# Design review: an antibody Fv against ThiS

The target is the sulfur carrier protein ThiS from Corynebacterium.

Target sequence: MKYTLNGEPRTAAGSVTVADVLEEHTGDAAPKGVAVAVNGEVVPASDWSRVIAEGDGLDILIAVQGG

Starting Fv, numbered sequentially along each chain: VH: EVQLVESGGGLVQPGGSLRLSCAASGFTSFIYYMNWVRQAPGKGLEWVGEIAAKFAGGTTHYAESVKGRFTISRDDSKNSLYLQMNSLKTEDTAVYYCARGSFYYIGPGKFQYTFDPWGQGTTVTVSS VL: DIVMTQTPLSLSVTPGQPASISCKSSQSLLSSKGYTALNWVLQKPGQSPQRLIYEASNRHSGVPDRFSGSGSGTDFTLKISRVEAEDVGVYYCMQILELPTFGQGTKLEIK

Predicted structure:
Amino acid sequence: MKYTLNGEPRTAAGSVTVADVLEEHTGDAAPKGVAVAVNGEVVPASDWSRVIAEGDGLDILIAVQGG
Amino acid sequence: EVQLVESGGGLVQPGGSLRLSCAASGFTSFIYYMNWVRQAPGKGLEWVGEIAAKFAGGTTHYAESVKGRFTISRDDSKNSLYLQMNSLKTEDTAVYYCARGSFYYIGPGKFQYTFDPWGQGTTVTVSS
Amino acid sequence: DIVMTQTPLSLSVTPGQPASISCKSSQSLLSSKGYTALNWVLQKPGQSPQRLIYEASNRHSGVPDRFSGSGSGTDFTLKISRVEAEDVGVYYCMQILELPTFGQGTKLEIK
Repeated sequence: MKYTLNGEPRTAAGSVTVADVLEEHTGDAAPKGVAVAVNGEVVPASDWSRVIAEGDGLDILIAVQGG
Repeated sequence: EVQLVESGGGLVQPGGSLRLSCAASGFTSFIYYMNWVRQAPGKGLEWVGEIAAKFAGGTTHYAESVKGRFTISRDDSKNSLYLQMNSLKTEDTAVYYCARGSFYYIGPGKFQYTFDPWGQGTTVTVSS
Repeated sequence: DIVMTQTPLSLSVTPGQPASISCKSSQSLLSSKGYTALNWVLQKPGQSPQRLIYEASNRHSGVPDRFSGSGSGTDFTLKISRVEAEDVGVYYCMQILELPTFGQGTKLEIK
């Protein structure tokens, strides 16, 4: 199954959720100061159990203070 | 299909005001940091200001050269970004770009910051 | 403000030859989180700026591998191993350690 993460191609061996991707990349399935978009649309934290579909574009956005 | 289109540029006298618009399509603009960058004729790029993503507090920051005169705002219902420019000076003559930016998470302890996409620009001329 | 100084400001290169652009910052761009807060941006003739390199050395998706970035602290370099006609334009370094500032730009031309 193929998707993009922040514009980079990714391949998953099986079914993965938004929370799984967040845990892999942040170390936390429910990180603070993070927003997620799938195909340009906000996915609120209550919906992070959503399964990533073939061809989905996932963006993980963070809030930072200063550079 | 992800696009930014600026509008509202024109000729204005010193001391005047203009409001620039930036219409976003193909993405939800309020989840991103949005920026204004300008380029005076024959000169390099100068960052003007930002409005933070809504989830990050929606706060604004400005370059010192425009602080107090320029205001960035957004209208989520129109998926649009605005730059209100007051007390314009001849030094404000430039092409004004809006740019989508954000701090993207790309791995444990890593993120990237990038401006992409950029709009096509709108020209502001401040002259007597 | 962090001052970004680029050299040279103009560069004329025969196609197929290498190019090198230097960028120096007035203070270290190493963030407290271990990030190097330096990007490179390209503006082709008549076009809007476009992303090129992030975190000093990482190419954005779609950027040819003939582009490479290096450096740390206050000294950074962008190299093009074999310049092609499509590479013409103005190259900017940009710091994001604090409110963004750009270098003056380096105009790359084909001779």

Every structure and binding effect described here is computed rather than measured.

## 1. VH F27R/Y105D

VH Phe27 grazes target Gly40. VH Tyr105, in CDR-H3, lies against target Thr26, Ile60 and Ile62, and its backbone hydrogen-bonds to Asn6 and the Ile60 backbone.

Variant F27R/Y105D shows a large loss of predicted affinity and is dropped. No reliable pose emerges, so the new contacts are unknown. Placing aspartate against two isoleucines is plausibly costly, but the arginine may also contribute.

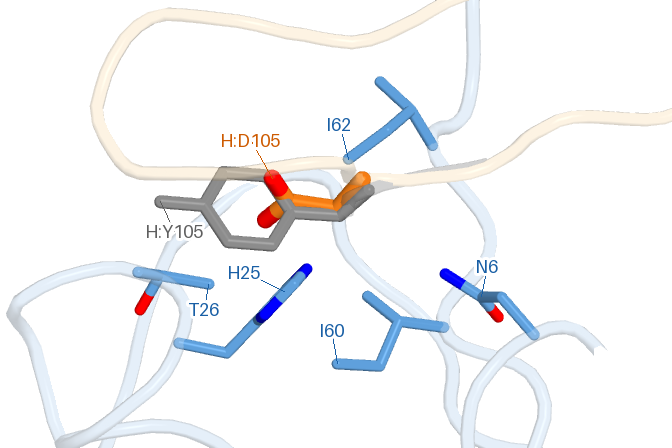
VH Y105D, with the old side chain gray, the new one orange, and target Asn6, Thr26, Ile60 and Ile62 blue. The close-ups each come from a single predicted structure, whose polar contacts are dashed; the text goes by what most predictions agree on, which may be fewer bonds.

## 2. VH S102M

VH Ser102, in CDR-H3, makes no lasting contact with the target.

Where S102M is made, predicted affinity is roughly preserved, and the parent sequence stays. Met102 brushes target Asp59, which gains a hydrogen bond from VH Tyr104. However, VH Thr28 loses a hydrogen bond to target Gly40, and VH Ile31 and Phe55 lose packing against target Leu61 and Ile62, respectively. These gains and losses may cancel.

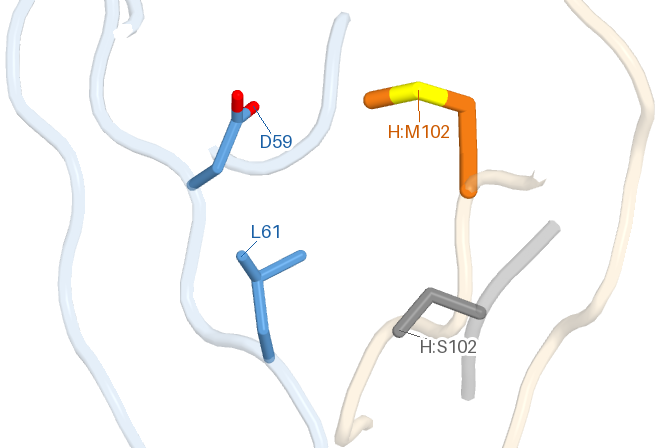
VH S102M beside target Asp59 and Leu61.

## 3. VH F103E

VH Phe103 pairs backbone to backbone with target Ile62 and rests against Ile62 and Val64.

The modelled complex bearing F103E is likely looser than with the parent sequence, so the change is discarded. Glu103 keeps the hydrogen bond and packing at Ile62 but loses Val64. This suggests that backbone pairing needs the support of a nonpolar side chain covering both residues.

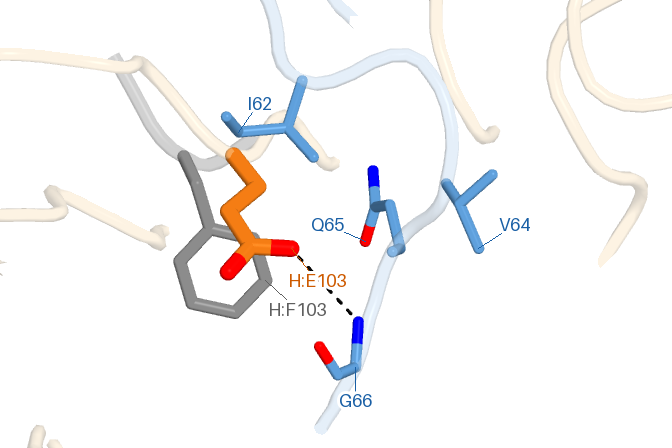
VH F103E with target Ile62, Val64, Gln65 and Gly66.

## 4. VH Y105S/F111Y

VH Tyr105 spans target Thr26, Ile60 and Ile62, while VH Phe111, further along CDR-H3, also meets Ile62.

According to the prediction, this candidate binds worse than the parent sequence, and neither change is kept. Ser105 retains the backbone hydrogen bonds and adds one to target His25, but packs only against Ile60. Tyr111 still meets Ile62. Losing the ring at 105 is the likelier cause, although the changes are not separated.

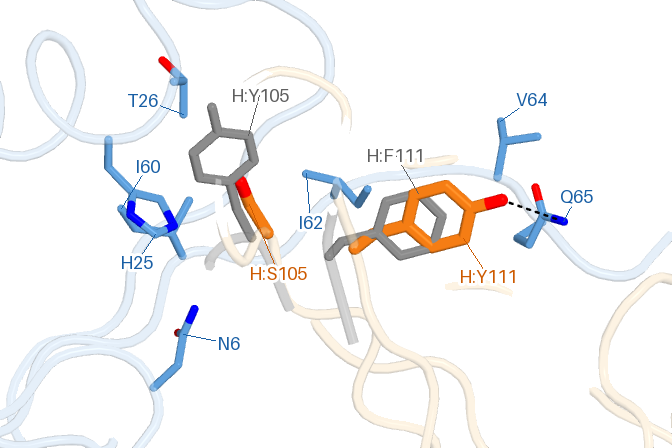
VH Y105S/F111Y among target Asn6, His25, Thr26, Ile60 and Ile62.

## 5. VH Y104T/Y105Q

VH Tyr104 lies against target Asn6, Asp59 and Leu61, while neighbouring VH Tyr105 covers target Thr26, Ile60 and Ile62.

Variant Y104T/Y105Q brings a large loss of predicted affinity and is set aside. The complex cannot be modelled with confidence. Replacing adjacent rings with smaller polar groups probably removes much of the loop's packing along the target strand.

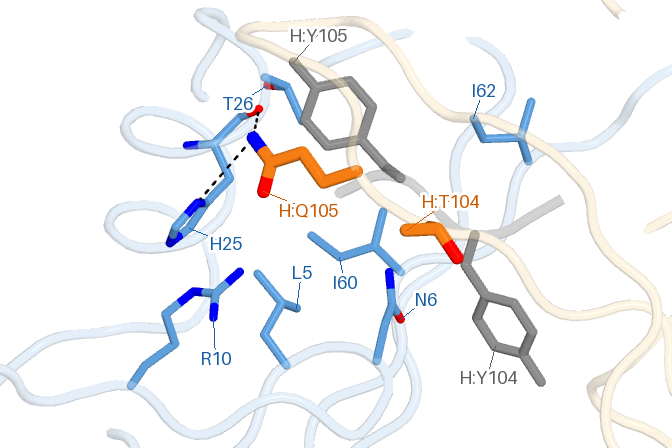
VH Y104T/Y105Q near target Asn6, Thr26, Ile60 and Ile62.

## 6. VH I31A/VL L99F

VH Ile31, in CDR-H1, sits against target Val42 and Leu61. VL Leu99, in CDR-L3, has no consistent target contact.

Where both changes are made, predicted affinity climbs, and this candidate becomes the parent sequence. Ala31 only skims Val42 and Leu61, while Phe99 reaches target Gly67. VH Tyr33 now packs against target Ala63 and Val64 and hydrogen-bonds to the Val64 backbone. The pair may let the Fv settle against the target's C-terminal tail, but neither change can be credited alone.

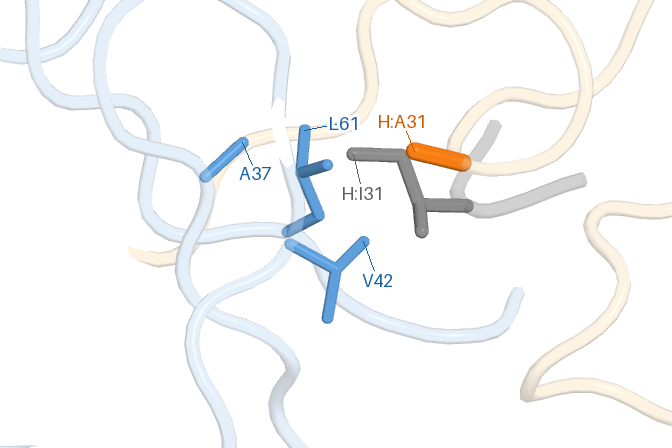
VH I31A facing target Ala37, Val42 and Leu61.

## 7. VH S102M

In the new parent sequence, VH Ser102 still has no stable target contact.

The predicted complex bearing S102M is now likely looser than with the parent sequence, so serine stays. Met102 again just brushes target Asp59, which does not explain the loss. A change that is neutral in one background can evidently be unfavourable in another.

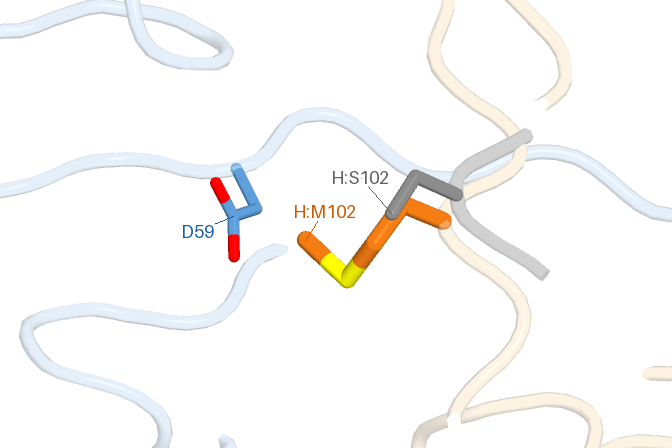
VH S102M next to target Asp59.

## 8. VH S102M/VL A37G

Neither VH Ser102 nor VL Ala37, in CDR-L1, steadily touches the target.

According to the prediction, this variant binds worse than the parent sequence and is dropped. Met102 grazes target Asp59, and Gly37 makes no lasting contact. Hydrogen bonds appear from VH Tyr104 to Asp59 and from the VH Tyr105 backbone to target His25, so the contacts leave the decline unexplained.

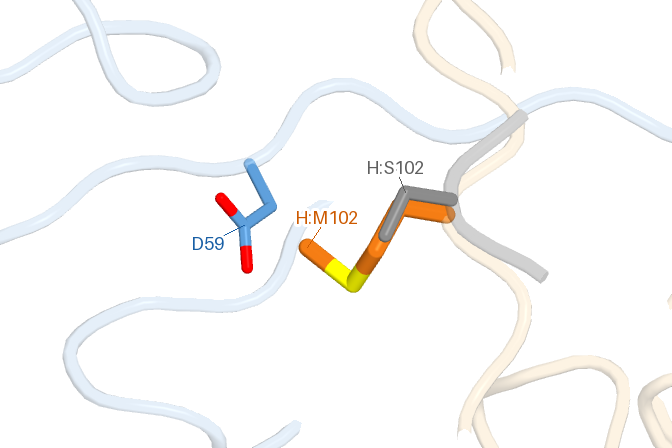
VH S102M shown with target Asp59.

## 9. VH G26H/Y32V

In CDR-H1, VH Gly26 lightly touches target Asn39. VH Tyr32 hydrogen-bonds to target Asp59 and leans on Leu61.

Variant G26H/Y32V gives a steep loss of predicted affinity and is not retained. There is no dependable pose to inspect. Histidine may strain a backbone conformation suited to glycine, or branched valine may fit poorly in place of a flat ring.

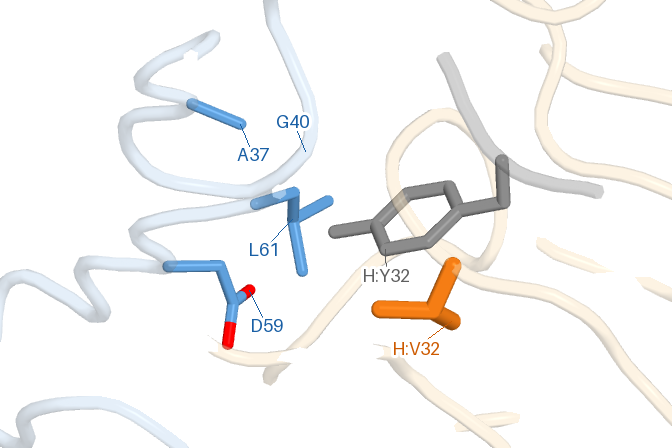
VH Y32V near target Gly40, Asp59 and Leu61.

## 10. VH Y32H

This candidate changes only VH Tyr32, the partner of target Asp59 and Leu61.

Where Y32H is made, computed affinity rises, and the change joins the parent sequence. His32 touches Asp59 and Leu61 only lightly, and VH Thr28 loses a hydrogen bond to the target Gly40 backbone. The contacts do not account for the gain, though they suggest that the tyrosine's hydrogen bond is dispensable.

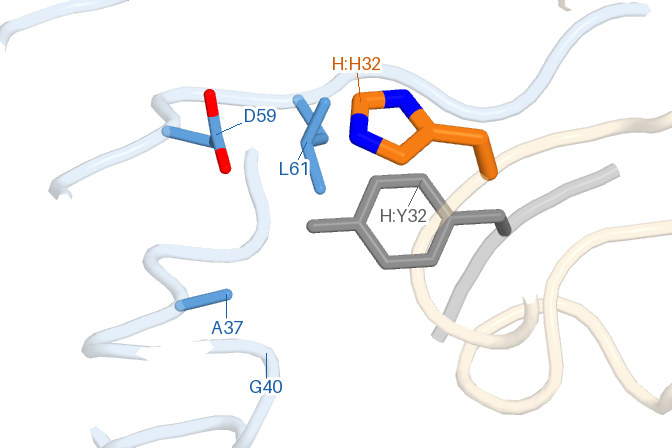
VH Y32H with target Ala37, Gly40, Asp59 and Leu61.

## 11. VH G101R/F111Y

VH Gly101, near the start of CDR-H3, has no steady partner on the target. VH Phe111 rests on target Ile62.

The modelled complex bearing G101R/F111Y is likely tighter than with the parent sequence, and both changes are carried forward. Arg101 packs against target Val64, and Tyr111 stays on Ile62. VH Phe30 gains packing at target Gly40, while at Ile62 VH Phe103 gains packing and VH Tyr113 loses it. Arginine's long aliphatic stem plausibly helps cover Val64, although Tyr111 may contribute too.

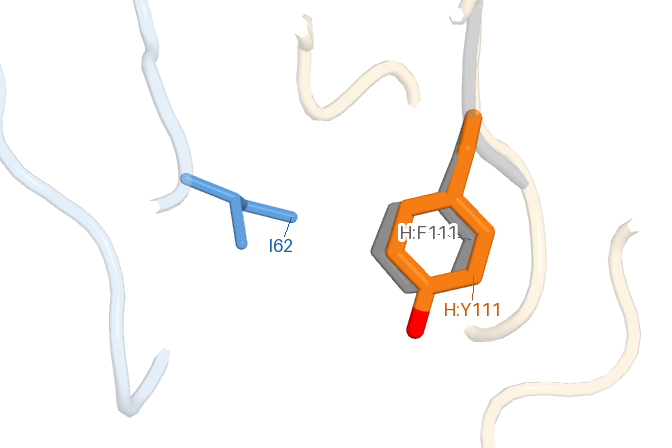
VH F111Y against target Ile62.

## 12. VH Y33D/Q112H

VH Tyr33 covers target Ala63 and Val64 and hydrogen-bonds to the Val64 backbone. VH Gln112 has no persistent target contact.

According to the prediction, this variant binds far worse than the parent sequence, which stands. Asp33 scarcely reaches Val64, His112 hydrogen-bonds to target Asn6, and the pose shifts. VH Phe30 leaves target Gly40 and Glu41, while VH Thr28 trades packing at Gly40 for hydrogen bonding and engages target Val42. A short, charged side chain probably cannot replace the ring over this nonpolar tail, though His112 may also drive the shift.

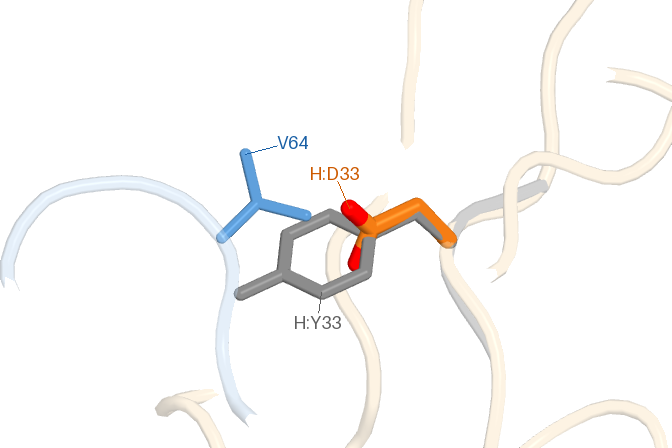
VH Y33D beside target Val64, with the old binder laid onto the new pose.

## 13. VH T28I/VL L97D

VH Thr28 sits against target Gly40, and VL Leu97, in CDR-L3, grazes target Gln65.

This variant shows a large loss of predicted affinity and is discarded. Ile28 packs against target Asn39 and Gly40, and Asp97 still grazes Gln65, so the contacts offer little explanation. Losing the threonine hydroxyl or partly burying the new charge could be responsible.

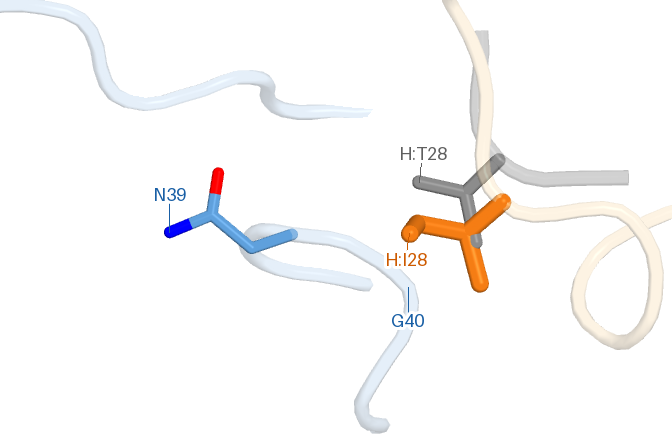
VH T28I at target Asn39 and Gly40.

## 14. VH Y104G

VH Tyr104 bridges target Asn6, Asp59 and Leu61.

Where Y104G is made, predicted affinity falls sharply, so tyrosine stays. Gly104 only skims target Asn6, Ile60, Leu61 and Ile62. The pose shifts, with VH Phe30 leaving target Gly40 and Glu41 and VH Thr28 moving onto target Val42. Glycine removes the ring's packing and may also make the loop too flexible.

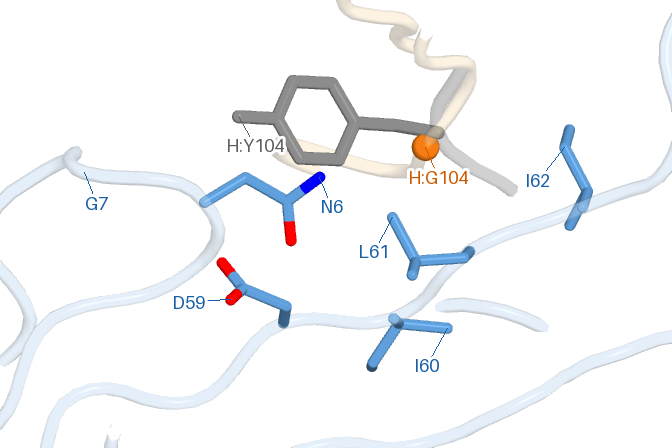
VH Y104G among target Asn6, Asp59, Ile60, Leu61 and Ile62.

## 15. VH Y104Q

Glutamine now replaces VH Tyr104 at its seat on target Asn6, Asp59 and Leu61.

The complex bearing Y104Q is predicted to be much looser than with the parent sequence, and the change is dropped. No trustworthy pose results. Together with the glycine result, this suggests that the site favours a broad aromatic face, which a flexible polar side chain cannot supply.

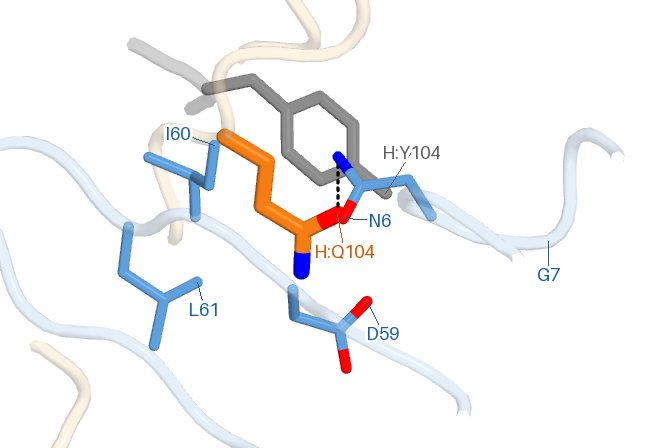
VH Y104Q near target Asn6, Asp59 and Leu61.

## 16. VH R101K

VH Arg101 lies against target Val64.

According to the prediction, the R101K variant binds far worse than the parent sequence, so arginine remains. Lys101 finds no steady target contact, VH Phe30 loses target Glu41, and the VH Tyr105 backbone loses its hydrogen bond to target Asn6. Positive charge alone appears insufficient, and arginine's reach or flat guanidinium group probably matters.

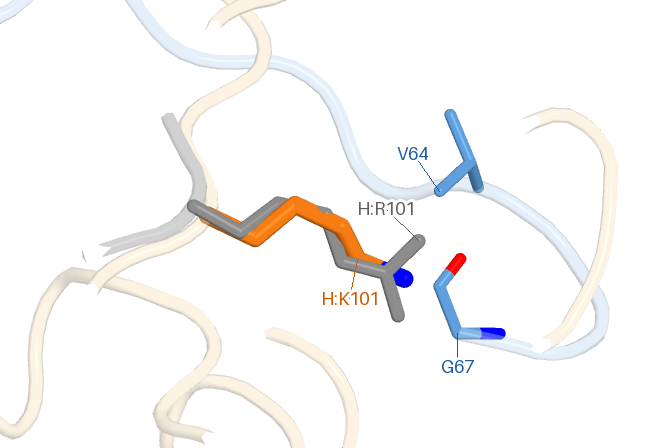
VH R101K with target Val64 and Gly67.

## What the predictions favour

The best design is candidate 11, which carries VH I31A/Y32H/G101R/F111Y and VL L99F. It is predicted to bind far better than the starting Fv, with a confidently modelled interface.

Final sequence: VH: EVQLVESGGGLVQPGGSLRLSCAASGFTSFAHYMNWVRQAPGKGLEWVGEIAAKFAGGTTHYAESVKGRFTISRDDSKNSLYLQMNSLKTEDTAVYYCARRSFYYIGPGKYQYTFDPWGQGTTVTVSS VL: DIVMTQTPLSLSVTPGQPASISCKSSQSLLSSKGYTALNWVLQKPGQSPQRLIYEASNRHSGVPDRFSGSGSGTDFTLKISRVEAEDVGVYYCMQILEFPTFGQGTKLEIK

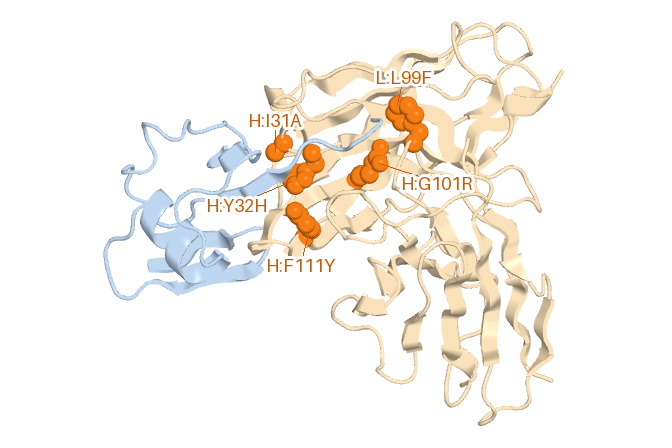
The whole final complex, with the target pale blue, the binder pale orange and side chains that differ from the start as orange spheres.

The predictions favour an aromatic CDR-H3 paired with the target strand from Asp59 to Ile62. VH Phe103 and Tyr105 supply the backbone hydrogen bonds and, with Tyr104, cover the strand's nonpolar side chains, supported by VH Phe55 and Tyr111. In the final model, Tyr105 also packs against target Thr26, Pro31 and Val34 and hydrogen-bonds to Asp28.

The target's tail appears to suit large side chains: VH Tyr33 over Ala63 and Val64, arginine rather than lysine at VH 101 against Val64, and VL Phe99 on Gly66 and Gly67. In CDR-H1, Thr28 and Phe30 meet the target's Gly40 loop, while the lightly touching Ala31 and His32 suffice beside target Leu61.

The predictions argue against small or polar nonaromatic replacements at VH 103 to 105, and against methionine at VH 102. Aspartate at VH 33 or VL 97 is also suspect, although that evidence, like that for VH 105, comes only from paired changes. Extra hydrogen bonds are a poor guide to predicted affinity here, so preserving aromatic coverage of the strand and tail comes first.